Researcher: The target is the CheB methylesterase domain-containing protein from Rhodospirillum rubrum, possibly just one domain of it.

Target sequence: RPAESSPLPTLSLTEIGVVLIGVSTGGPGTLEEVLPGLSAGFPWPVVVAQHMPGSFTPVFARRLNDLCPLTVIEASAQMPLEPGVIYIAKGDADVVIGHRATRFVVNPMPAGPHYLWHPSVTRLVESALRALPPERIIGVLLTGMGDDGAEAMAEVKRRGGRTIAQDEASSIIFGMPGELVKRGGANLVLPADRIAGQLNAWMSRTKETVYGTGQG

Starting minibinder: MEEETDEEERERDIREIIRLIEELMELERLIKEYYREGNFEKAKRVATVAKEKLKWLRIIIEELE

A model of the two together, with the target as the first chain:
């Protein structure tokens, strides 16, 4: 068994970063598989761009909140990014990461005319690259038609951030994650049911020595 | 603020309908492919996703009326 299946070291927990999740076709079911696996006390905010009409995102956020140890809310207004909170980008709109005073924020924006899908994964990831050092960004690109987010997440990896693509076998449509892989932009390619464990492990100081002790 | 006109909103809805139809066409192709291969569980999972997309499509079409 290769001990280097996760070659990246455990992240430092002294500074807040962000996990960015992009997803489209087949996404709601996939998110219901992935997000509940994030450990209580997960130390970084998570921002999700699921291509979805705006009338659906409030109900979807509530459903995920019922399923997850973490709090899940729709980003329907400017909000500070809090550890252990999952923000669902508002449908029919975009969301960007910004900086206000001493805090990072999620900021809903009108749907940008240059993006084909909303909420745009590309716009979200590009904004994070402007707002945070890349090593404090983790990008996850899941099932979906097209390539929204693939180039921007490849840039996260190129600049020293970390990325995961969902594998083909677990994807409903291996479009968006396949495009990330094609660009060399995935540090890891994982089945959906292993993604939360990997995110938890990156936040853990003792991953290789404490497997199975309640980290999920 | 009324940043989006009624015409701009209708154009966005039409584009969303087109994208949903394109997604449904790909999902239908996948359902047939998995069924032909005997992978009935995967075909059913894909069909469930297609059912959700049809619901979204219906709602957006009703918003045009």
């Amino acid at each position: 068994r290769p001990a280097e299946s996760s070659p990246l070291p455990t992240l430092s927990l002294t500074e807040i970063g962000v996990v960015l999740i992009g997803v489209s076709t087949g996404g709601p079911g996939t998110l219901e598989e992935v997000l509940p696996g994030l450990s209580a006390g997960f130390p970084w905010p998570v921002v999700v761009a699921q291509h979805m009409p705006g009338s659906f995102t409030p109900v979807f956020a509530r459903r995920l909140n019922d399923l997850c140890p973490l709090t899940v809310i729709e980003a329907s207004a400017q909000m500070p990014l809090e550890p252990g909170v999952i923000y669902i980008a508002k449908g029919d709109a975009d969301v960007v990461i910004g900086h206000r005073a001493t805090r990072f924020v999620v900021n809903p924006m009108p749907a940008g005319p240059h993006y084909l899908w909303h909420p745009s994964v590309t716009r979200l990831v590009e904004s994070a690259l402007r707002a945070l050092p890349p090593e404090r960004i983790i990008g996850v690109l899941l099932t979906g038609m097209g390539d929204d987010g693939a180039e921007a997440m490849a840039e996260v990896k190129r600049r020293g951030g970390r990325t995961i693509a969902q594998d083909e076998a677990s994807s409903i449509i291996f479009g968006m994650p396949g495009e990330l892989v094609k660009r060399g932009g995935a540090n890891l390619v994982l089945p959906a049911d292993r993604i939360a464990g990997q995110l938890n492990a990156w936040m853990s100081r003792t991953k290789e020595t404490v497997y199975g002790t309640g980290q999920g | 603020m009324e940043e989006e006109t009624d015409e701009e909103e209708r154009e966005r809805d039409i584009r969303e309908i087109i994208r949903l139809i394109e997604e449904l066409m790909e999902l239908e192709r996948l359902i047939k492919e998995y069924y032909r291969e005997g992978n009935f569980e995967k075909a059913k999972r894909v069909a469930t996703v297609a059912k959700e997309k049809l619901k979204w499509l219906r709602i957006i079409i009703e918003e045009l009326e």

Modeller: All structures and binding effects here are computed predictions, and experiments might show something different.

Researcher: The first step makes E3→D and E23→I in the binder. E3, in a loop, has no steady target contact. E23, on helix 1, hydrogen-bonds to target T25 and lies against M145. What happens?

Modeller: The pair is expected to hurt, so the starting design remains the reference, our best so far. D3 stays clear of the target. I23 rests on T25, but its hydrocarbon side chain cannot make the hydrogen bond, and the M145 contact goes too. Those losses probably explain the cost.

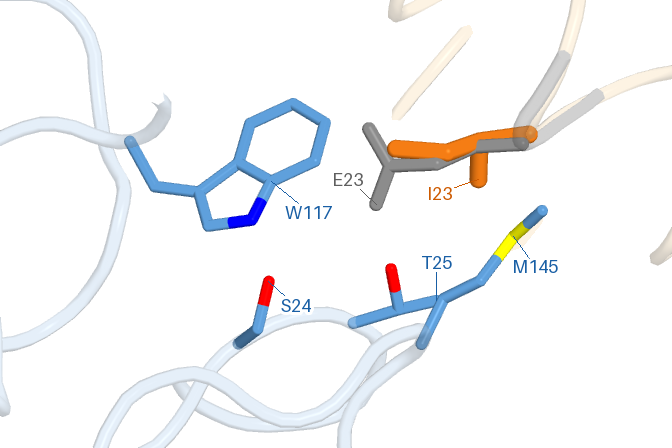
Binder E23→I near target S24, T25, W117 and M145, with the old side chain gray, the new one orange and target residues blue. These views use one predicted model apiece and draw its polar contacts as dashes; the text goes by what most predictions agree on, which may be fewer bonds.

Researcher: What about R45→S on helix 2? The arginine only grazes target S170.

Modeller: That is expected to hurt. Serine brushes target I172 instead, and trading such faint contacts does little to explain the result.

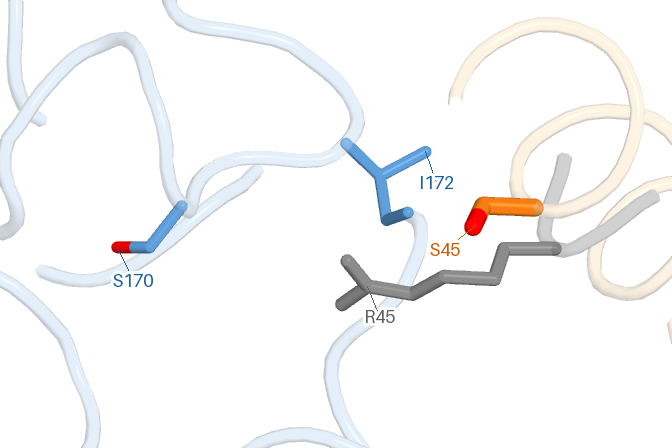
Binder R45→S beside target S170 and I172.

Researcher: Also on helix 2, I59 sits against target F56. How does I59→A fare?

Modeller: It is expected to help, and it becomes the reference. Alanine still reaches F56, so a methyl group seems sufficient. It also favors a helix more than the beta-branched isoleucine does, which may contribute.

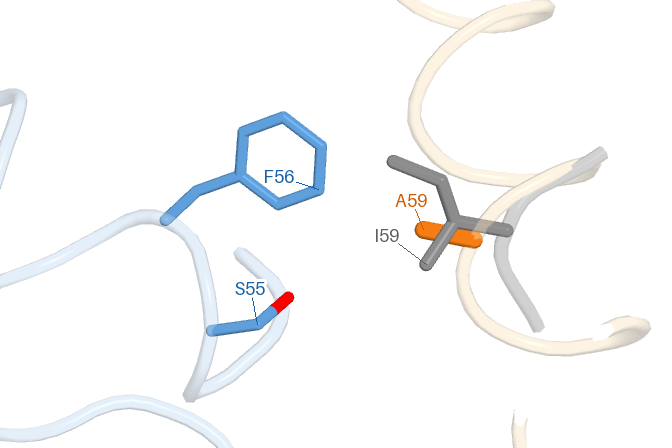
Binder I59→A with target S55 and F56.

Researcher: Next come V49→Q, E52→Y and W56→I. V49 lies against target G26 and I172, E52 against P28, and W56 across P28, M52, P53 and F56.

Modeller: Together they are expected to hurt badly, leaving no reliable prediction of how the binder docks. Isoleucine could hardly cover the hydrophobic patch that tryptophan spans, and glutamine brings a polar group to a nonpolar contact. Either could matter, as could the tyrosine.

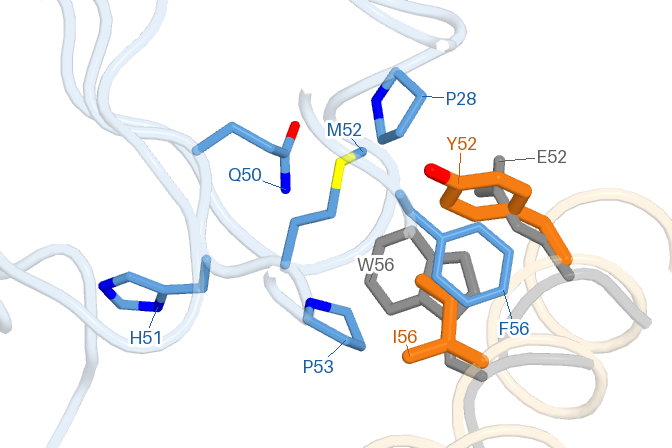
Binder W56→I and E52→Y overlaid on the reference pose, near target P28, M52, P53 and F56.

Researcher: On helix 1, L27 nestles against target T25 and I173. What does L27→N do?

Modeller: Even alone, it is expected to hurt severely, and the binding arrangement becomes uncertain. Asparagine is close to leucine in size but polar, which suggests that this spot depends on hydrophobic packing.

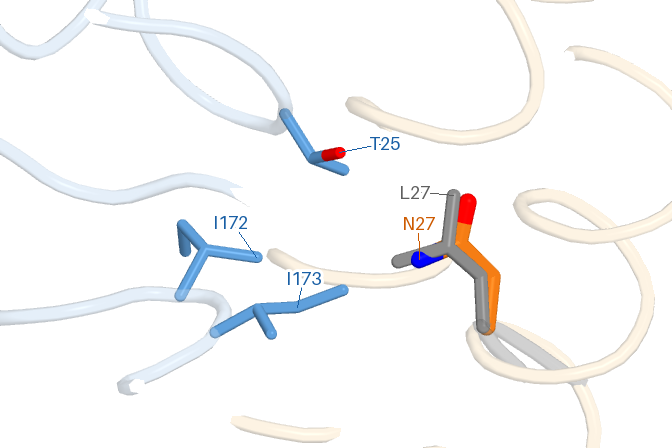
Binder L27→N overlaid on the reference pose, with target T25, I172 and I173.

Researcher: Take R12→L with E23→S. R12, on helix 1, forms a salt bridge with target D92, while E23 has its hydrogen bond to T25 and contact with M145.

Modeller: This step is expected to hurt. L12 touches D92 without pairing with its charge, and the short S23 hardly reaches T25 or M145. Binder K53 gains a hydrogen bond to T25, while binder M1 loses contact with target M109. The weaker contacts at 23 are a plausible cause, though the substitutions cannot be separated.

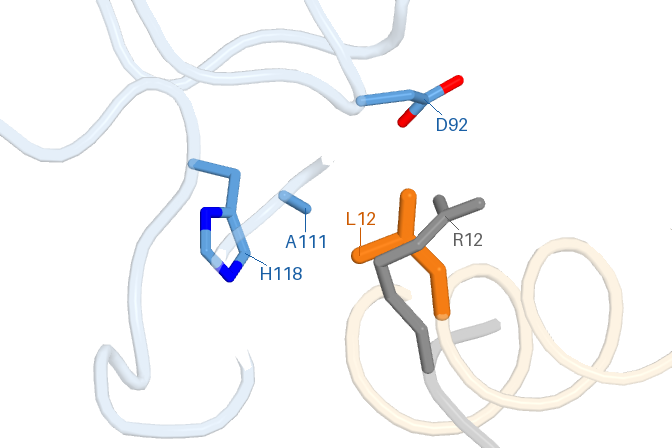
Binder R12→L near target D92, A111 and H118.

Researcher: And V49→K alone, where valine meets target G26 and I172?

Modeller: It is expected to hurt greatly, with no dependable placement of the binder. Target G26 has no side chain, so the binder can approach the backbone closely, and a long, charged lysine probably fits poorly there. The earlier glutamine may have had a similar difficulty.

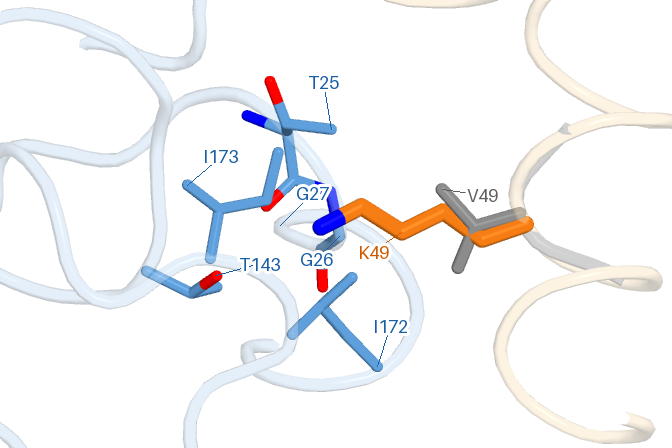
Binder V49→K overlaid on the reference pose, near target T25, G26, I172 and I173.

Researcher: What of L20→Y and E26→V on helix 1? L20 makes no lasting target contact, and E26 leans on target M145.

Modeller: These are expected to help, and both enter the reference. Y20 lightly touches target P53, and V26 grazes M145 and I173. Binder R12 loses its D92 salt bridge, and binder M1 its M109 contact. Removing a charge beside hydrophobic residues may be useful, but such light contacts do not settle which substitution matters.

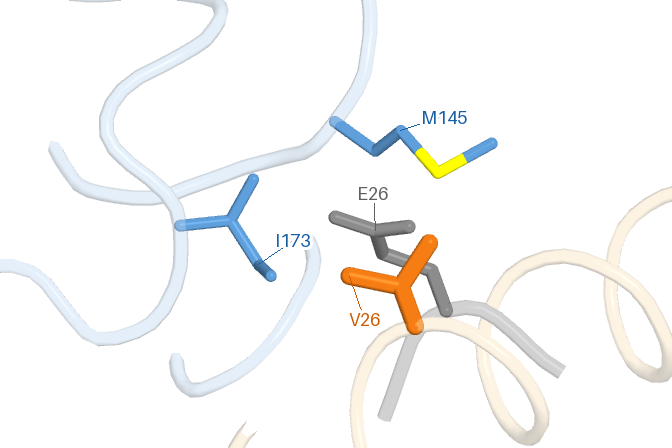
Binder E26→V beside target M145 and I173.

Researcher: Now consider E22→G and E23→K. E22 just brushes target M145, and E23 still touches it and hydrogen-bonds to T25.

Modeller: The combination is expected to hurt substantially. G22 loses contact, while K23 hydrogen-bonds to target S24 instead and lies against W117 and M145. Binder V26 settles onto M145, but binder I60 leaves P53. Glycine may loosen the helix, and the reversed charge may suit this site poorly despite its new contacts.

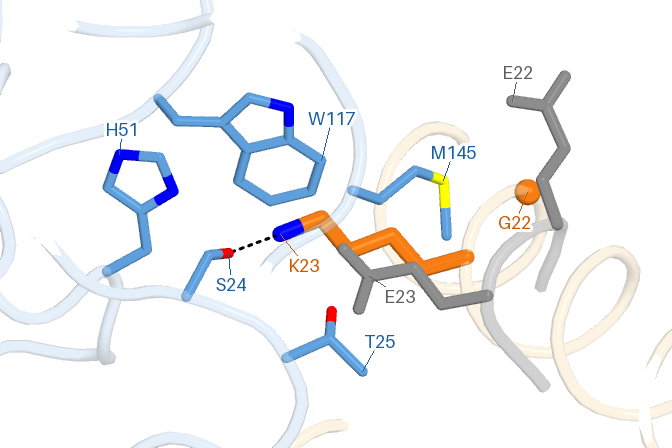
Binder E23→K and E22→G near target S24, T25, W117 and M145.

Researcher: How about R12→F, R19→T and L27→T? In this reference, R12 skims target A111 and H118. R19 lies on W117 and hydrogen-bonds to the M145 backbone, and L27 rests on T25.

Modeller: They are expected to hurt a great deal. F12 only grazes A111, T19 keeps W117 but loses the hydrogen bond, and T27 makes no steady contact. Threonine seems too short to do the work of either R19 or L27.

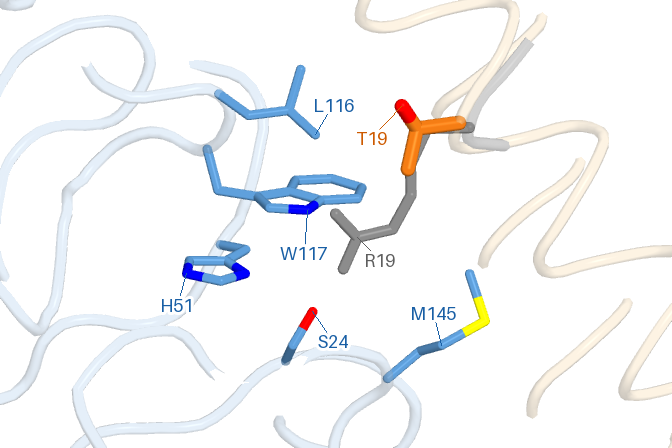
Binder R19→T with target L116, W117 and M145.

Researcher: K53, on helix 2, lies against target T25. What follows from K53→P?

Modeller: The substitution is expected to hurt. Proline loses that contact and, lacking a backbone NH, probably disturbs the helix. Binder R12 regains its bridge to target D92 and binder V26 sits closer against M145, but these apparently do not compensate.

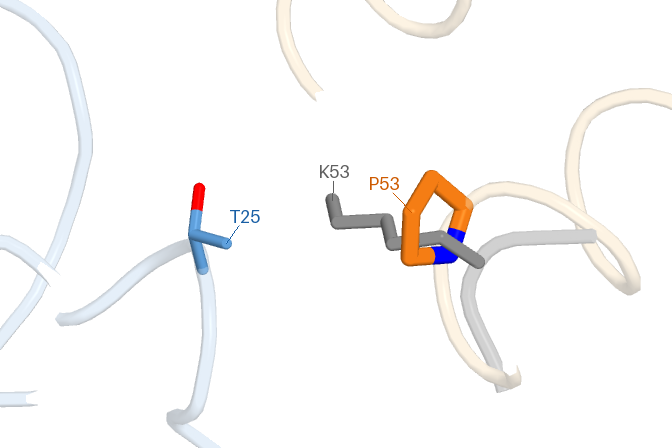
Binder K53→P beside target T25.

Researcher: What does R12→F do by itself, starting from those faint contacts with target A111 and H118?

Modeller: It is expected to make little difference, so the reference keeps arginine. F12 just brushes H118. This suggests that the earlier step containing it suffered mainly from R19→T, L27→T or both.

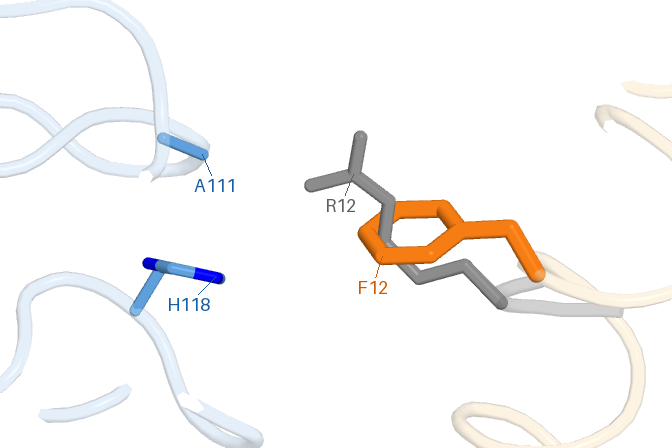
Binder R12→F with target A111 and H118.

Researcher: And L30→I on helix 1? The leucine lightly touches target I172 and I173.

Modeller: Predicted binding is about unchanged, and L30 stays. Isoleucine makes the same light contacts, as might be expected of a similar hydrophobic residue at the edge of an interface.

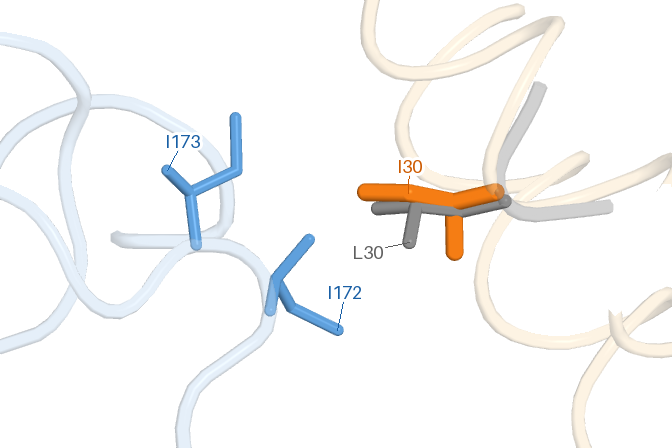
Binder L30→I beside target I172 and I173.

Researcher: Suppose we combine R15→N, E16→F and L27→K on helix 1. R15 rests on target W117, E16 is near the similarly negative D92, and L27 touches T25.

Modeller: That is expected to hurt heavily, and the predicted docking is no longer trustworthy. Lysine at 27 could be enough, given how asparagine fares there, so we learn little about positions 15 and 16.

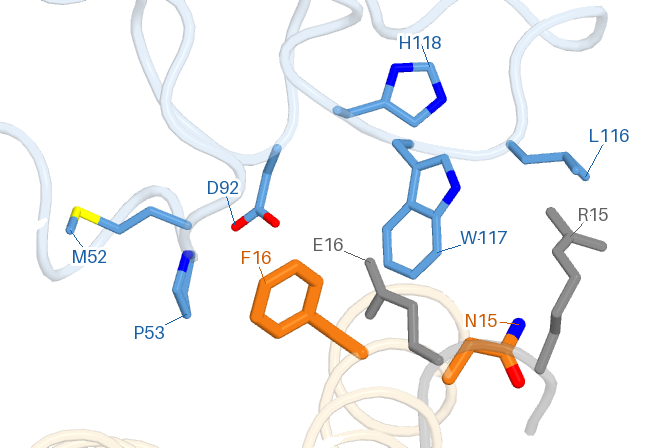
Binder E16→F and R15→N overlaid on the reference pose, near target D92, L116, W117 and H118.

Researcher: Then D6→P, E16→Q and K55→D? D6, early in helix 1, is away from the target. E16 sits near target D92, and K55, on helix 2, lies against F56.

Modeller: This set is expected to help, and all of it carries into the reference. P6 stays clear of the target, Q16 grazes W117, and D55 only brushes F56. Binder R19 now also packs against target M145, and binder E23 against T25. Glutamine keeps roughly the shape of glutamate without repelling D92, a plausible benefit, although no substitution here is isolated.

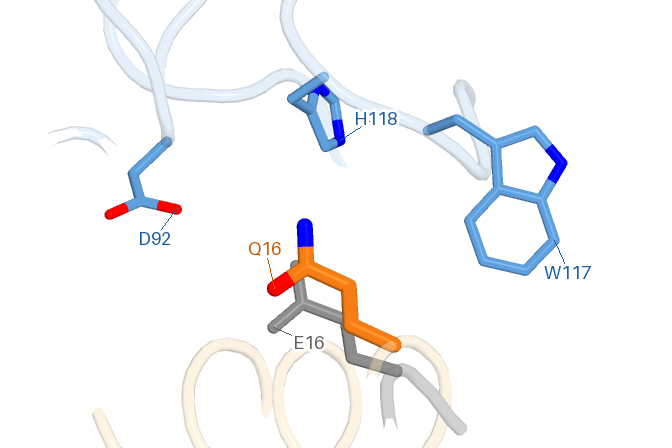
Binder E16→Q with target D92, W117 and H118.

Researcher: What about E3→A, R12→I and R15→L? E3 now skims target P110. R12 has a salt bridge to D92 and touches A111, and R15 lies along L116 and W117.

Modeller: They are expected to hurt. None of the new residues holds a steady contact. Binder V26 gains packing against target M145, but binder R19 loses both its packing and its hydrogen bond there, and binder E23 packs less against T25. Arginine's reach may matter, particularly at 15, since position 12 tolerated phenylalanine in the previous reference.

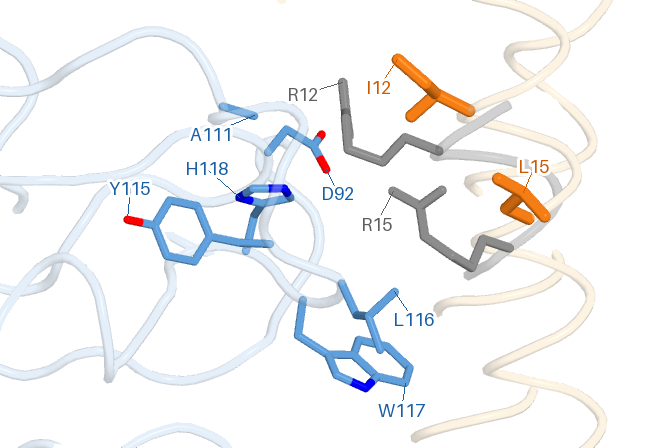
Binder R15→L and R12→I near target D92, A111, L116 and W117.

Researcher: Consider R19→L with E23→K. R19 touches target W117 and M145 and hydrogen-bonds to the M145 backbone. E23 touches T25 and M145 and hydrogen-bonds to T25.

Modeller: This pairing is expected to hurt. L19 lies on target L116 and W117, while K23 hydrogen-bonds to S24 and T25 and touches W117 and M145. Binder Q16 gains a hydrogen bond to the L116 backbone, and binder Y20 and V26 settle against W117 and M145 respectively. However, binder R15 leaves L116 and W117, and leucine cannot keep R19's hydrogen bond. The new contacts seem not to replace the original arrangement.

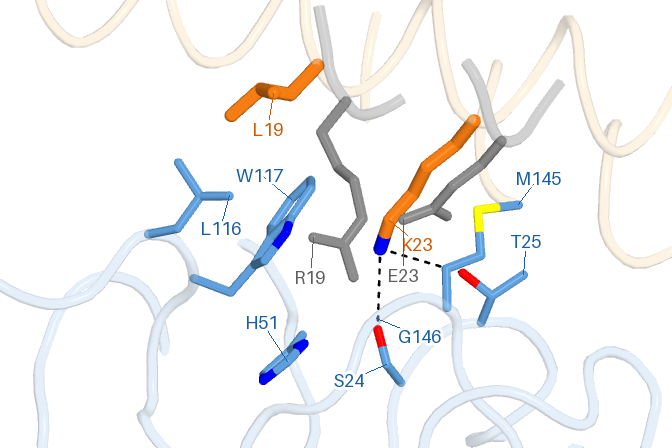
Binder E23→K and R19→L near target S24, T25, L116, W117 and M145.

Researcher: How do E3→D, R15→Q and L27→A compare? E3 grazes target P110, R15 lies on L116 and W117, and L27 on T25.

Modeller: The predictions say to expect them to hurt. D3 still grazes P110, but Q15 and A27 lose their contacts, and binder R19 loses its hydrogen bond to the target M145 backbone. The shorter side chains at 15 and 27 probably leave helix 1 less well seated.

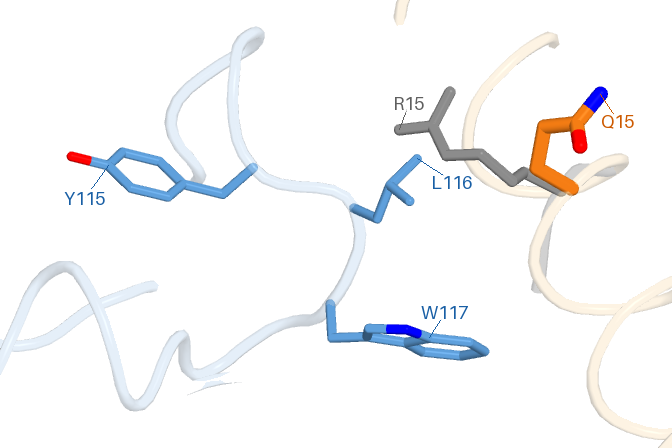
Binder R15→Q with target Y115, L116 and W117.

Researcher: Which design comes out best overall?

Modeller: The one carrying D6→P, E16→Q, L20→Y, E26→V, K55→D and I59→A. It is predicted to bind far better than the start, with a confidently modelled interface.

Final sequence: MEEETPEEERERDIRQIIRYIEELMVLERLIKEYYREGNFEKAKRVATVAKEKLDWLRAIIEELE

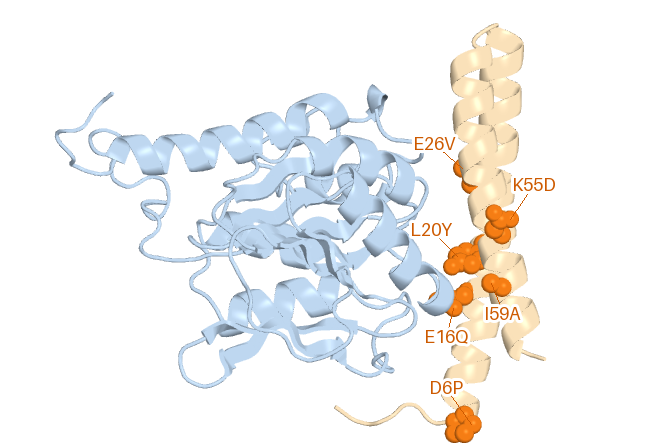
The final complex, with the target pale blue, the binder pale orange and side chains that differ from the start as orange spheres.

Researcher: What does this target want from a binder?

Modeller: The predictions favor hydrophobic contacts around the target's T25 and G26 loop: leucine at binder position 27 against T25, and a compact valine at 49 against G26 and I172. Binder W56 spreads over target P28, M52, P53 and F56, though it is never changed alone. Alanine suffices at 59, while R45 and K53 are worth keeping against target I172 and T25.

Along helix 1, they favor long arginines at 15 and 19 against target W117, with R19 hydrogen-bonding to the M145 backbone, and glutamate at 23 hydrogen-bonding to T25. Neutral residues at 16, near target D92, and at 26, near I173, also appear suitable. All of that evidence comes from combined substitutions. Positions 12 and 30 look more tolerant.

The changes to avoid are polar or short residues at 27, long polar ones at 49, proline at 53, and replacements that disrupt the contacts of binder R15, R19 and E23.